Mutating a nanobody against a viral tail protein

The target, a tail protein from a viral metagenome: MATYQIGETVICSITVKDSDGALQNAATSMNVAISRYFPAASIIVAGTTAMTGGGSAGAYSYDFASAGNIAGKYRITYTAVDGTRTTIQDDEFELD

The starting nanobody: EVQLVESGGGLVQAGGSLRLSCVASGIELSENIFAWYRQPPGNERDWVATIAVNGATYADSVKGRFTVSRDNAKNTLYLQMNSLEPEDTATYYCWDILLRIWGQGTLVTVSS

Structure prediction before any mutation:
């Protein structure tokens, strides 16, 4: 789990492939959320937030500006929708 | 404090319909991602459906019969259940995916 100082930009990134094994993904959507789970539960970046990228490399990113947030433990949630399929993967970081 | 409260469960005859509600408090529904699960008597919780940003996905056993939706103004998630079968008898739970919070559940009993 990476640790950042409040005010740093946390780069949230993920790479996806389609079900046919191609590097480029034709996902219907790719979204990110950031929630704090410690010391208290809160949604920080709404789950409807679209990520930047896709296309040729299937790489997606979101820059999270952490200024204005409190120290604690945070979860990044990636949600991909591709037709009738939803894929969810998460990551975590800490702010000091 | 974040809470999820399900309602709308009850006794219904096979072939009938019910709509379940899940009212969220302490969070905005529009900022979150949710799922419905069900627990048949004496069994484990089974995934039913997920409602995400740009669509919903469903378990094969409920496709074409169940539909999820949300009403952001009422902070409420819905599960519309049509063509109910006795095998749909279960306690139905909503699940907050981002915050990992369960509701208390609502019992649905489908009689033949």
């Amino acid at each position: 789990m990476a640790t950042y100082q409040i005010g740093e930009t946390v780069i949230c990134s993920i790479t996806v492939k389609d079900s046919d094994g191609a590097l480029q993904n034709a996902a219907t959507s790719m979204n990110v959320a950031i929630s704090r789970y410690f010391p208290a539960a809160s949604i920080i970046v709404a789950g409807t937030t679209a990520m930047t990228g896709g296309g040729s490399a299937g790489a997606y990113s979101y820059d999270f500006a952490s200024a204005g947030n409190i120290a604690g433990k945070y979860r990044i949630t990636y949600t991909a929708v591709d037709g009738t399929r939803t894929t969810i993967q998460d990551d975590e970081f800490e702010l000091d | 404090e974040v809470q999820l409260v399900e309602s709308g469960g009850g006794l219904v005859q096979a072939g009938g319909s019910l709509r379940l509600s899940c009212v969220a408090s302490g969070i905005e529904l529009s900022e979150n991602i949710f799922a419905w699960y069900r627990q048949p008597p004496g069994n484990e919780r089974d995934w039913v459906a997920t409602i995400a940003v740009n669509g919903a996905t469903y378990a094969d056993s409920v496709k074409g019969r169940f539909t999820v939706s949300r009403d952001n103004a009422k902070n409420t998630l819905y599960l519309q259940m049509n063509s109910l079968e006795p095998e749909d008898t279960a306690t139905y739970y909503c699940w907050d995916i981002l915050l990992r919070i369960w509701g208390q559940g609502t019992l649905v009993t489908v009689s033949s």

The site consists mostly of β-strands and their adjoining loops. On the target, A33, I43 and I88 offer nonpolar surface among many threonines, G47 exposes its backbone for hydrogen bonding, and R75 and D90 supply charge. The starting nanobody places CDR1 near target I43, A46, G47 and T79, CDR2 near S29, T48 and T84 to T86, and CDR3 across a patch that includes A33, I43, R75, I88 and D90.

Residues are numbered sequentially along each chain, without an antibody numbering scheme, and all mutations are in the binder. Structures and outcomes alike come from computational prediction, and none is measured.

1. What happens when the starting design takes I33T in CDR1 and L99I in CDR3? Result: Predicted affinity decreases sharply. Originally, binder I33 rests against target T79, and binder L99 lies along target A41, S42 and I43. The mutant cannot be placed reliably on the target, so its contacts are unknown. Isoleucine branches closer to the backbone than leucine and may fit poorly at 99, but either mutation could be responsible.

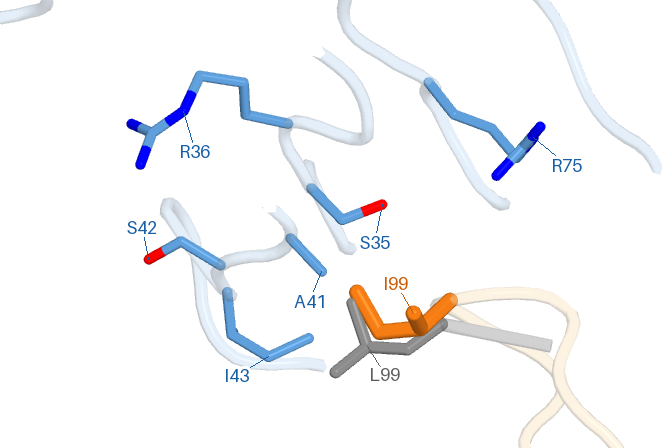
L99I with the old side chain in gray, the new one in orange and target residues, including A41, S42 and I43, in blue. Each close-up shows one of several predicted models, with close polar atoms joined by dashes; some don't hold up in repeat predictions, and the text doesn't count them.

2. How does N54L in CDR2 fare together with L99R? Result: This mutant is predicted to bind far worse and has no dependable pose. Leucine cannot make a side-chain hydrogen bond to target S29, the partner of binder N54, while arginine brings a charge to where binder L99 meets target A41, S42 and I43. Sharing a position with the previous mutant casts suspicion on the loss of L99.

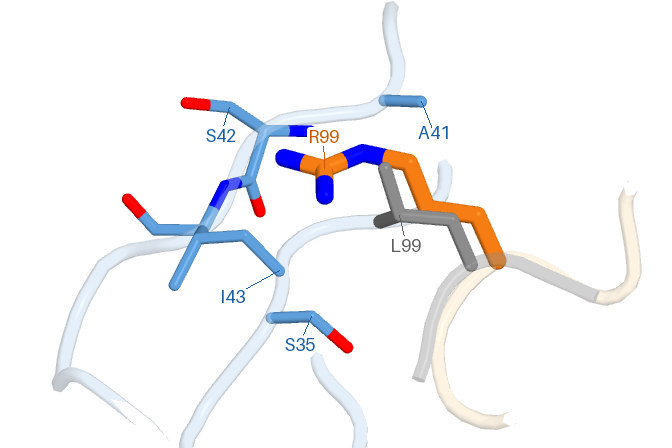
L99R laid onto the earlier design's pose, beside target S35, A41, S42 and I43.

3. What does S30D do in CDR1? Result: Predicted binding is essentially unchanged. Serine only grazes target T48, and so does aspartate. The position seems too peripheral for the added negative charge to find a partner.

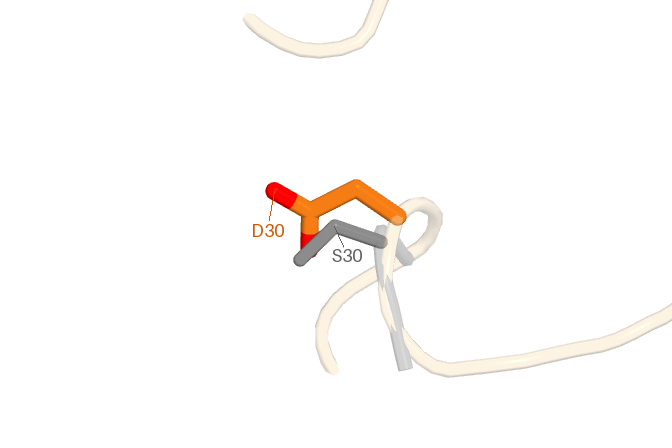
S30D, with no target residue close enough to be drawn.

4. What follows from T50R in CDR2 and I97W in CDR3? Result: Predicted binding is reduced. Binder T50 lightly brushes target T86, whereas arginine reaches target I88. Tryptophan at 97 keeps that position's contact with I88, and binder I33 now touches it too. Meanwhile, binder T57 loses its packing against target T84 and R85. Two bulky side chains converging on one spot may push CDR2 out of place.

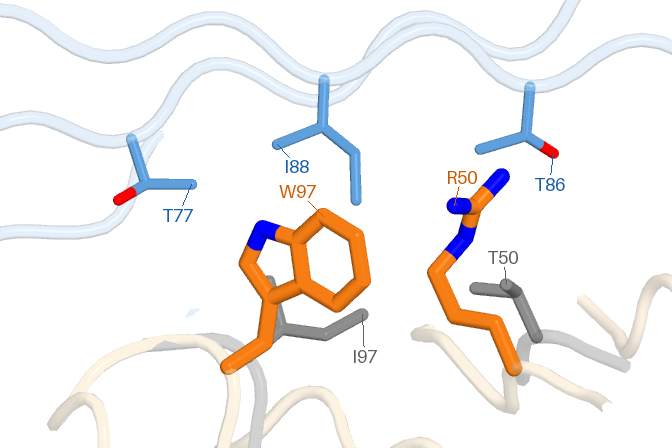
I97W and T50R near target T77, T86 and I88.

5. What about S30I? Result: Predicted affinity stays about level. Isoleucine, like serine, makes only glancing contact with target T48. Neither a charged nor a nonpolar replacement matters much here, as expected of a side chain at the rim of an interface.

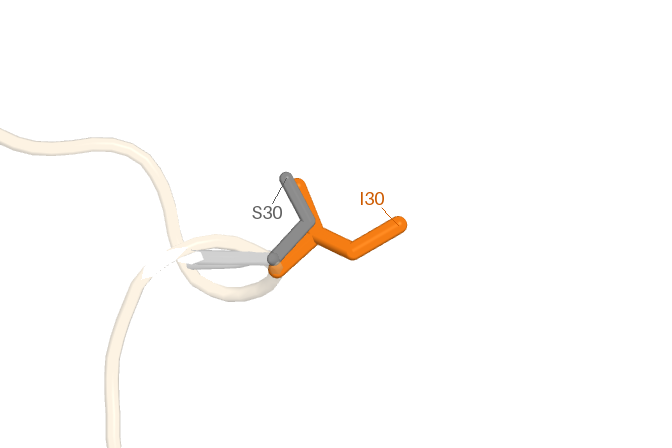
S30I, with no target residue near enough to appear.

6. How do V53T and N54L act together in CDR2? Result: The mutant is predicted to bind about as well as the start, which remains the best design so far. Threonine at 53 keeps valine's contact with target T48 and adds a hydrogen bond to the target G47 backbone. Leucine at 54 exchanges a hydrogen bond to target S29 for packing against T28 and S29. Tolerance of N54L here points to L99R as the likelier problem in mutant 2.

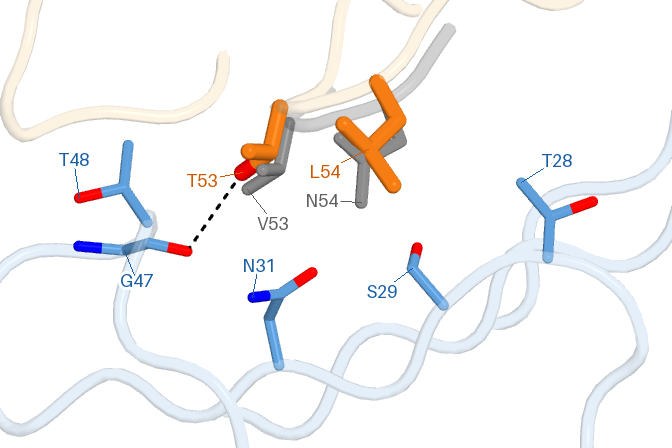
N54L and V53T with target T28, S29, G47 and T48.

7. What is the effect of L98I and R100H in CDR3? Result: Predicted affinity increases, and both mutations are carried forward. Isoleucine at 98 retains the contacts with target A33 and T77 and the backbone hydrogen bond to S35, and also reaches I43. Binder R100 forms a salt bridge with target D90 but sits close to the positive target R75. Histidine, usually neutral, still lies against R75 and hydrogen bonds to D90. Less repulsion, better packing or both may outweigh the packing lost between binder T57 and target T86, and between binder L99 and target A41.

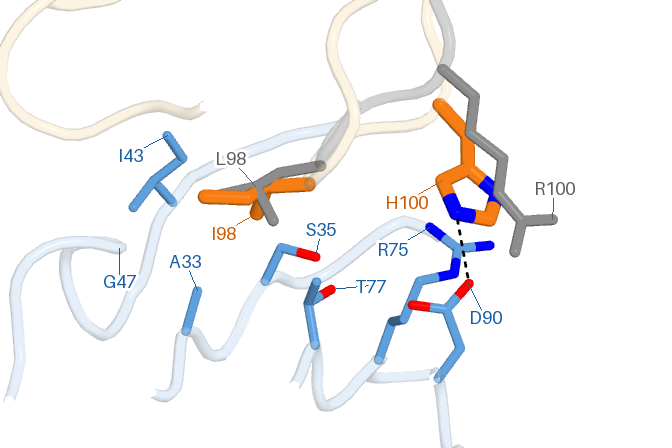
L98I and R100H among target A33, S35, I43, R75, T77 and D90.

8. What comes of adding E31D and N32S in CDR1? Result: Predicted binding is improved, making this the best design so far. Aspartate at 31 preserves glutamate's contact with target A46 and its backbone-to-backbone hydrogen bond with G47, and gains contact with I43. Binder position 32 only skims target I43 before and after. The shorter side chains may let the loop settle more snugly, though their contributions cannot be separated.

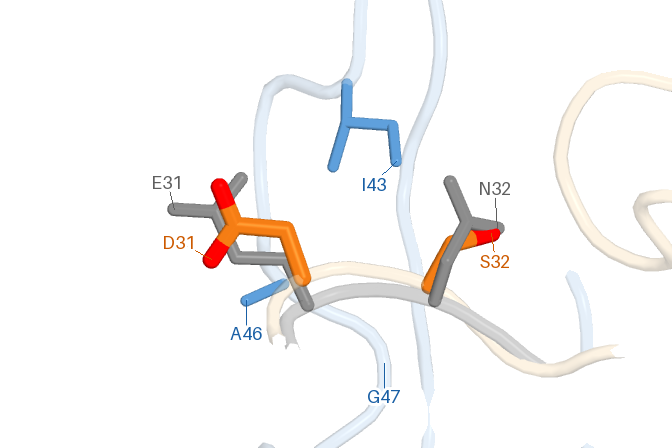
E31D and N32S beside target I43, A46 and G47.

9. How does the design respond to D31L and N54D? Result: Predicted affinity hardly moves, and neither mutation is kept. Leucine at 31 touches target I43 and A46 as aspartate does, and the hydrogen bond to G47 survives, needing only backbone atoms. Aspartate at 54 maintains the hydrogen bond to target S29 and adds contact with T28, while binder V53 meets target N31. Extra contacts do not necessarily bring a predicted gain.

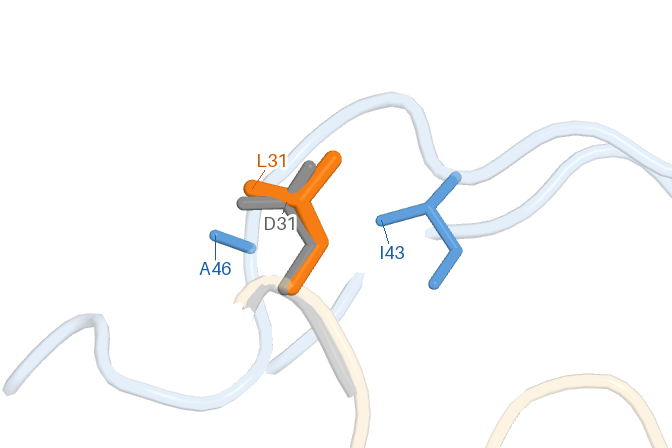
D31L next to target I43 and A46.

10. What do T50I and T57S do in CDR2? Result: Predicted binding is about the same, so the pair is set aside. Isoleucine at 50 turns a faint contact with target T86 into a fuller one. Serine at 57 keeps a hydrogen bond to T86 but replaces threonine's packing against target T84 and R85 with hydrogen bonds to the backbone of T84 and T86. Binder V53 also gains contact with target N31. These exchanges may roughly cancel.

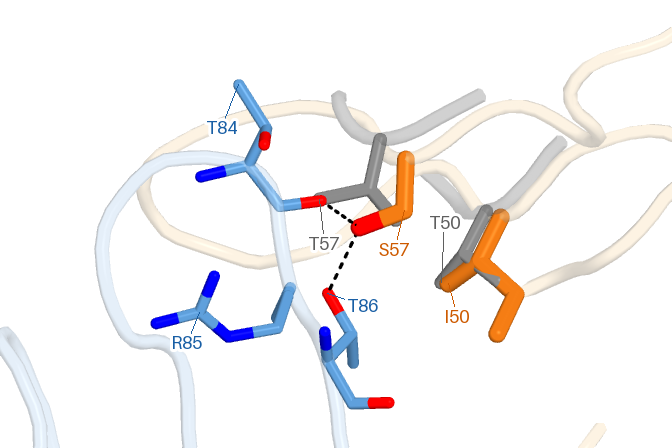
T57S and T50I with target T84, R85 and T86.

11. What happens with I33N alone? Result: There is no appreciable change in predicted affinity, and isoleucine stays. Binder I33 sits against target T79, while asparagine only brushes T79 and G47. That hydrophobic contact thus appears dispensable, which makes L99I the more plausible cause of the drop in mutant 1.

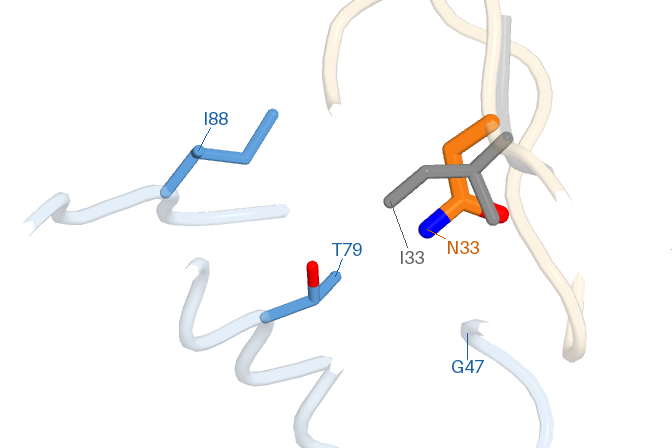
I33N near target G47, T79 and I88.

12. How does D31T fare alongside I97G? Result: The mutant is predicted to bind worse. Threonine at 31 preserves the contacts with target I43, A46 and G47. Glycine at 97 has no side chain to cover target I88 and merely skims T77. New contacts from binder I27 to target I43 and from binder L99 to target A41 do not compensate. Uncovering I88, perhaps with a floppier CDR3, is the likelier cause.

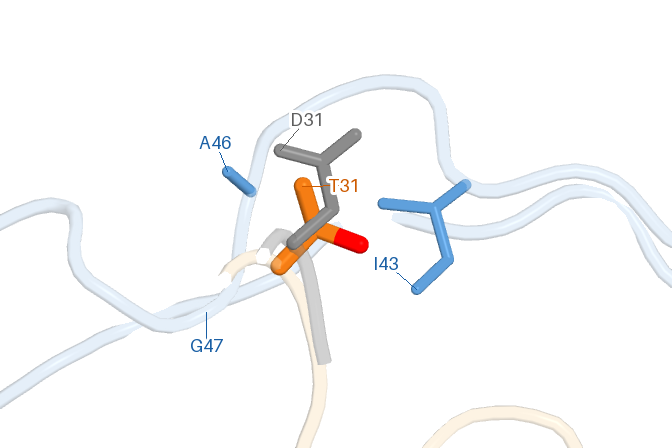
D31T beside target I43, A46 and G47.

13. What is the outcome of G55T in CDR2? Result: Predicted affinity increases, and the mutation joins the best design so far. Glycine has no lasting contact with the target, but threonine rests against target V81. Binder N54 loses its hydrogen bond to target S29 along the way. This single mutation earns the credit, probably because covering a nonpolar valine is worth more than a hydrogen bond that water can replace.

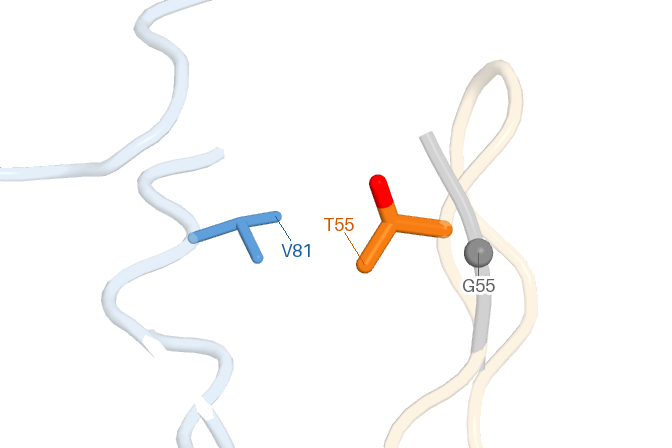
G55T next to target V81.

14. What if S32N is combined with T50Q? Result: Predicted binding is greatly reduced. Restoring asparagine at 32 leaves the marginal contact with target I43 as it is. Binder T50 by now lies against target T86, whereas glutamine only grazes T86 and I88. Binder T57 loses target R85, although binder I98 gains contact with target I43. As in mutant 4, a long side chain at 50 may disturb CDR2, but these modest shifts do not fully explain so large a drop.

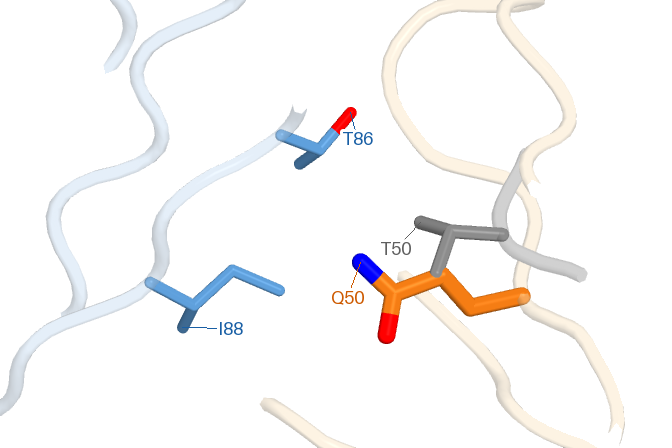
T50Q near target T86 and I88.

15. What does I98E do in CDR3? Result: Predicted affinity decreases steeply. Glutamate keeps the contact with target A33 and the backbone hydrogen bond to S35. It loses T77, instead touching target G47 and hydrogen bonding to its backbone. The likely cost is stripping water from a charged group in a spot suited to leucine or isoleucine, which the new bond cannot repay.

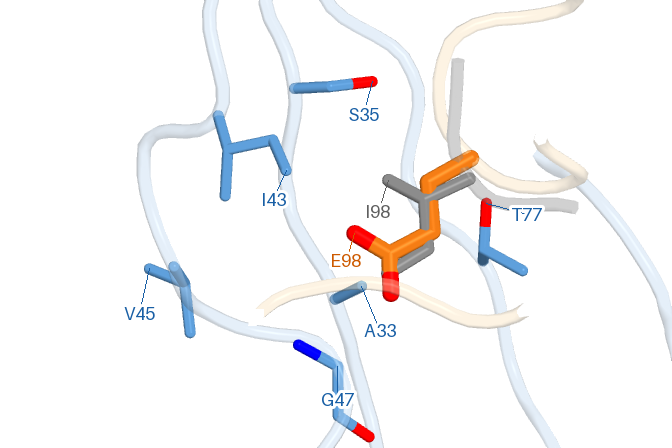
I98E among target A33, S35, I43, G47 and T77.

16. How do D31R and L99S work out together? Result: This mutant is predicted to bind much worse. Arginine at 31 retains the existing contacts and adds a hydrogen bond to the target I43 backbone. Serine at 99 gives up leucine's packing against target S42 and I43, leaving only faint contact with I43 and R75. Binder I27 and I98 both gain contact with I43, to no avail. Since position 31 accepts other side chains, losing L99 is the stronger suspect.

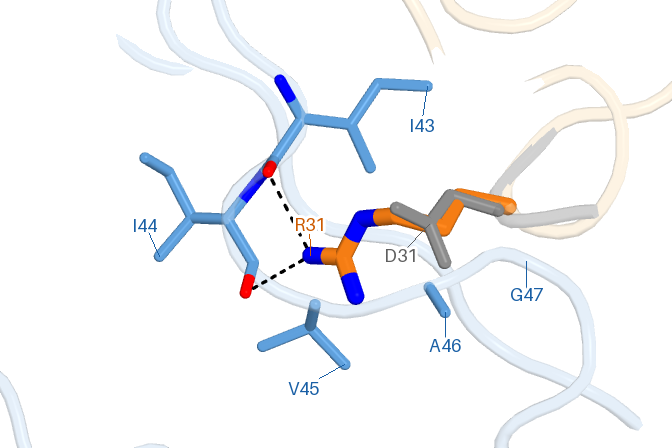
D31R along target residues I43 to G47.

17. What follows from L29I and I33H in CDR1? Result: Predicted binding is improved, and both mutations are kept. Binder position 29 has no persistent target contact in either form. Histidine at 33 maintains the contact with target T79, and also lies against G47 and hydrogen bonds to its backbone. A ring that can both pack and hydrogen bond seems well matched to this partly polar surface, though L29I could help indirectly. Binder I98 also picks up target I43.

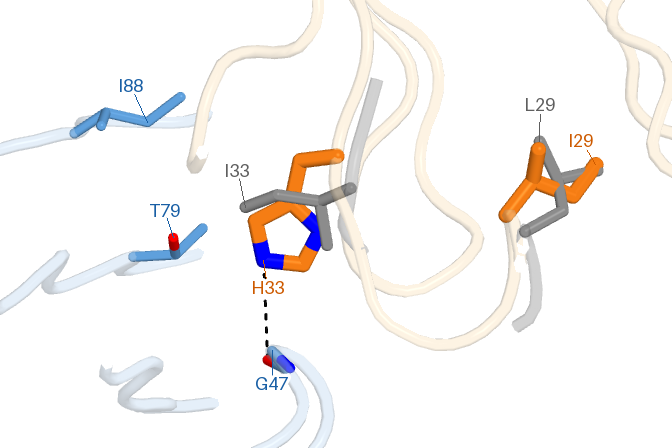
I33H and L29I with target G47, T79 and I88.

18. What is the effect of A52V with T57S in CDR2? Result: Predicted affinity is roughly unchanged, and the pair is not adopted. Binder A52 lightly touches target T79, V81 and T86, while valine presses against T86. Serine at 57 surrenders the packing against target T84 and R85, just brushing T84, and binder V53 loses target N31. Gains and losses may balance.

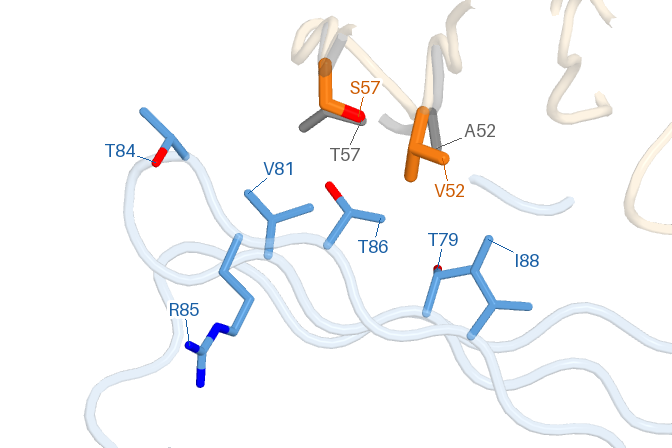
A52V and T57S near target T79, V81, T84, R85 and T86.

19. And what does A52V do by itself? Result: It is predicted to bind about as well as the best design so far, so alanine stays. Valine makes fuller contact with target T79 and T86, but binder V53 again loses target N31. The added bulk seems to trade one contact for another, and comparison with mutant 18 suggests that T57S matters little.

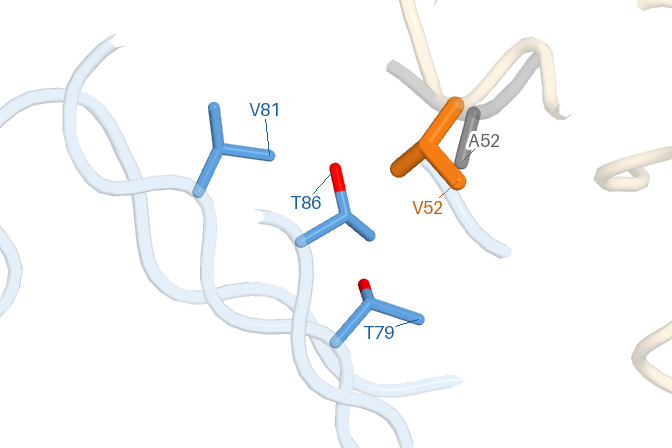
A52V beside target T79, V81 and T86.

The best design overall is mutant 17, which carries L29I, E31D, N32S, I33H, G55T, L98I and R100H. It is predicted to bind far better than the start, with a confidently modelled interface.

Its sequence: EVQLVESGGGLVQAGGSLRLSCVASGIEISDSHFAWYRQPPGNERDWVATIAVNTATYADSVKGRFTVSRDNAKNTLYLQMNSLEPEDTATYYCWDIILHIWGQGTLVTVSS

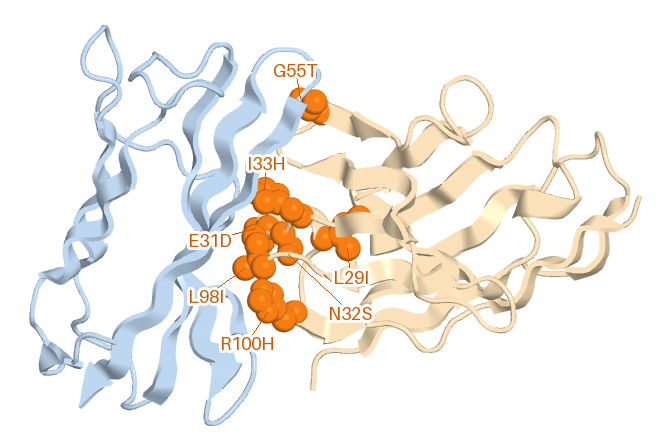
The whole final complex, with the target in pale blue, the binder in pale orange and side chains that differ from the start as orange spheres.

What does this target want from a binder? The predictions favor a hydrophobic run in CDR3: I97 against target I88, I98 against target A33, I43 and T77 with its backbone bonded to S35, and L99 against target S42 and I43. Beside it, they favor histidine at 100, introduced together with I98, which can hydrogen bond to target D90 without placing a full positive charge by R75.

In CDR1, the favored design engages the target G47 backbone through both the backbone of D31 and the side chain of H33, which also covers target T79. In CDR2, the predictions favor compact side chains: threonine at 55 to reach target V81, V53 against target N31, and threonine or serine at 57 near target T84. Binder positions 30, 52 and 54 appear more forgiving.

The predictions disfavor a negative charge at binder position 98 most clearly. On the less direct evidence of paired mutations, they also argue against replacing L99, putting glycine or tryptophan at 97, and placing a long polar side chain at 50.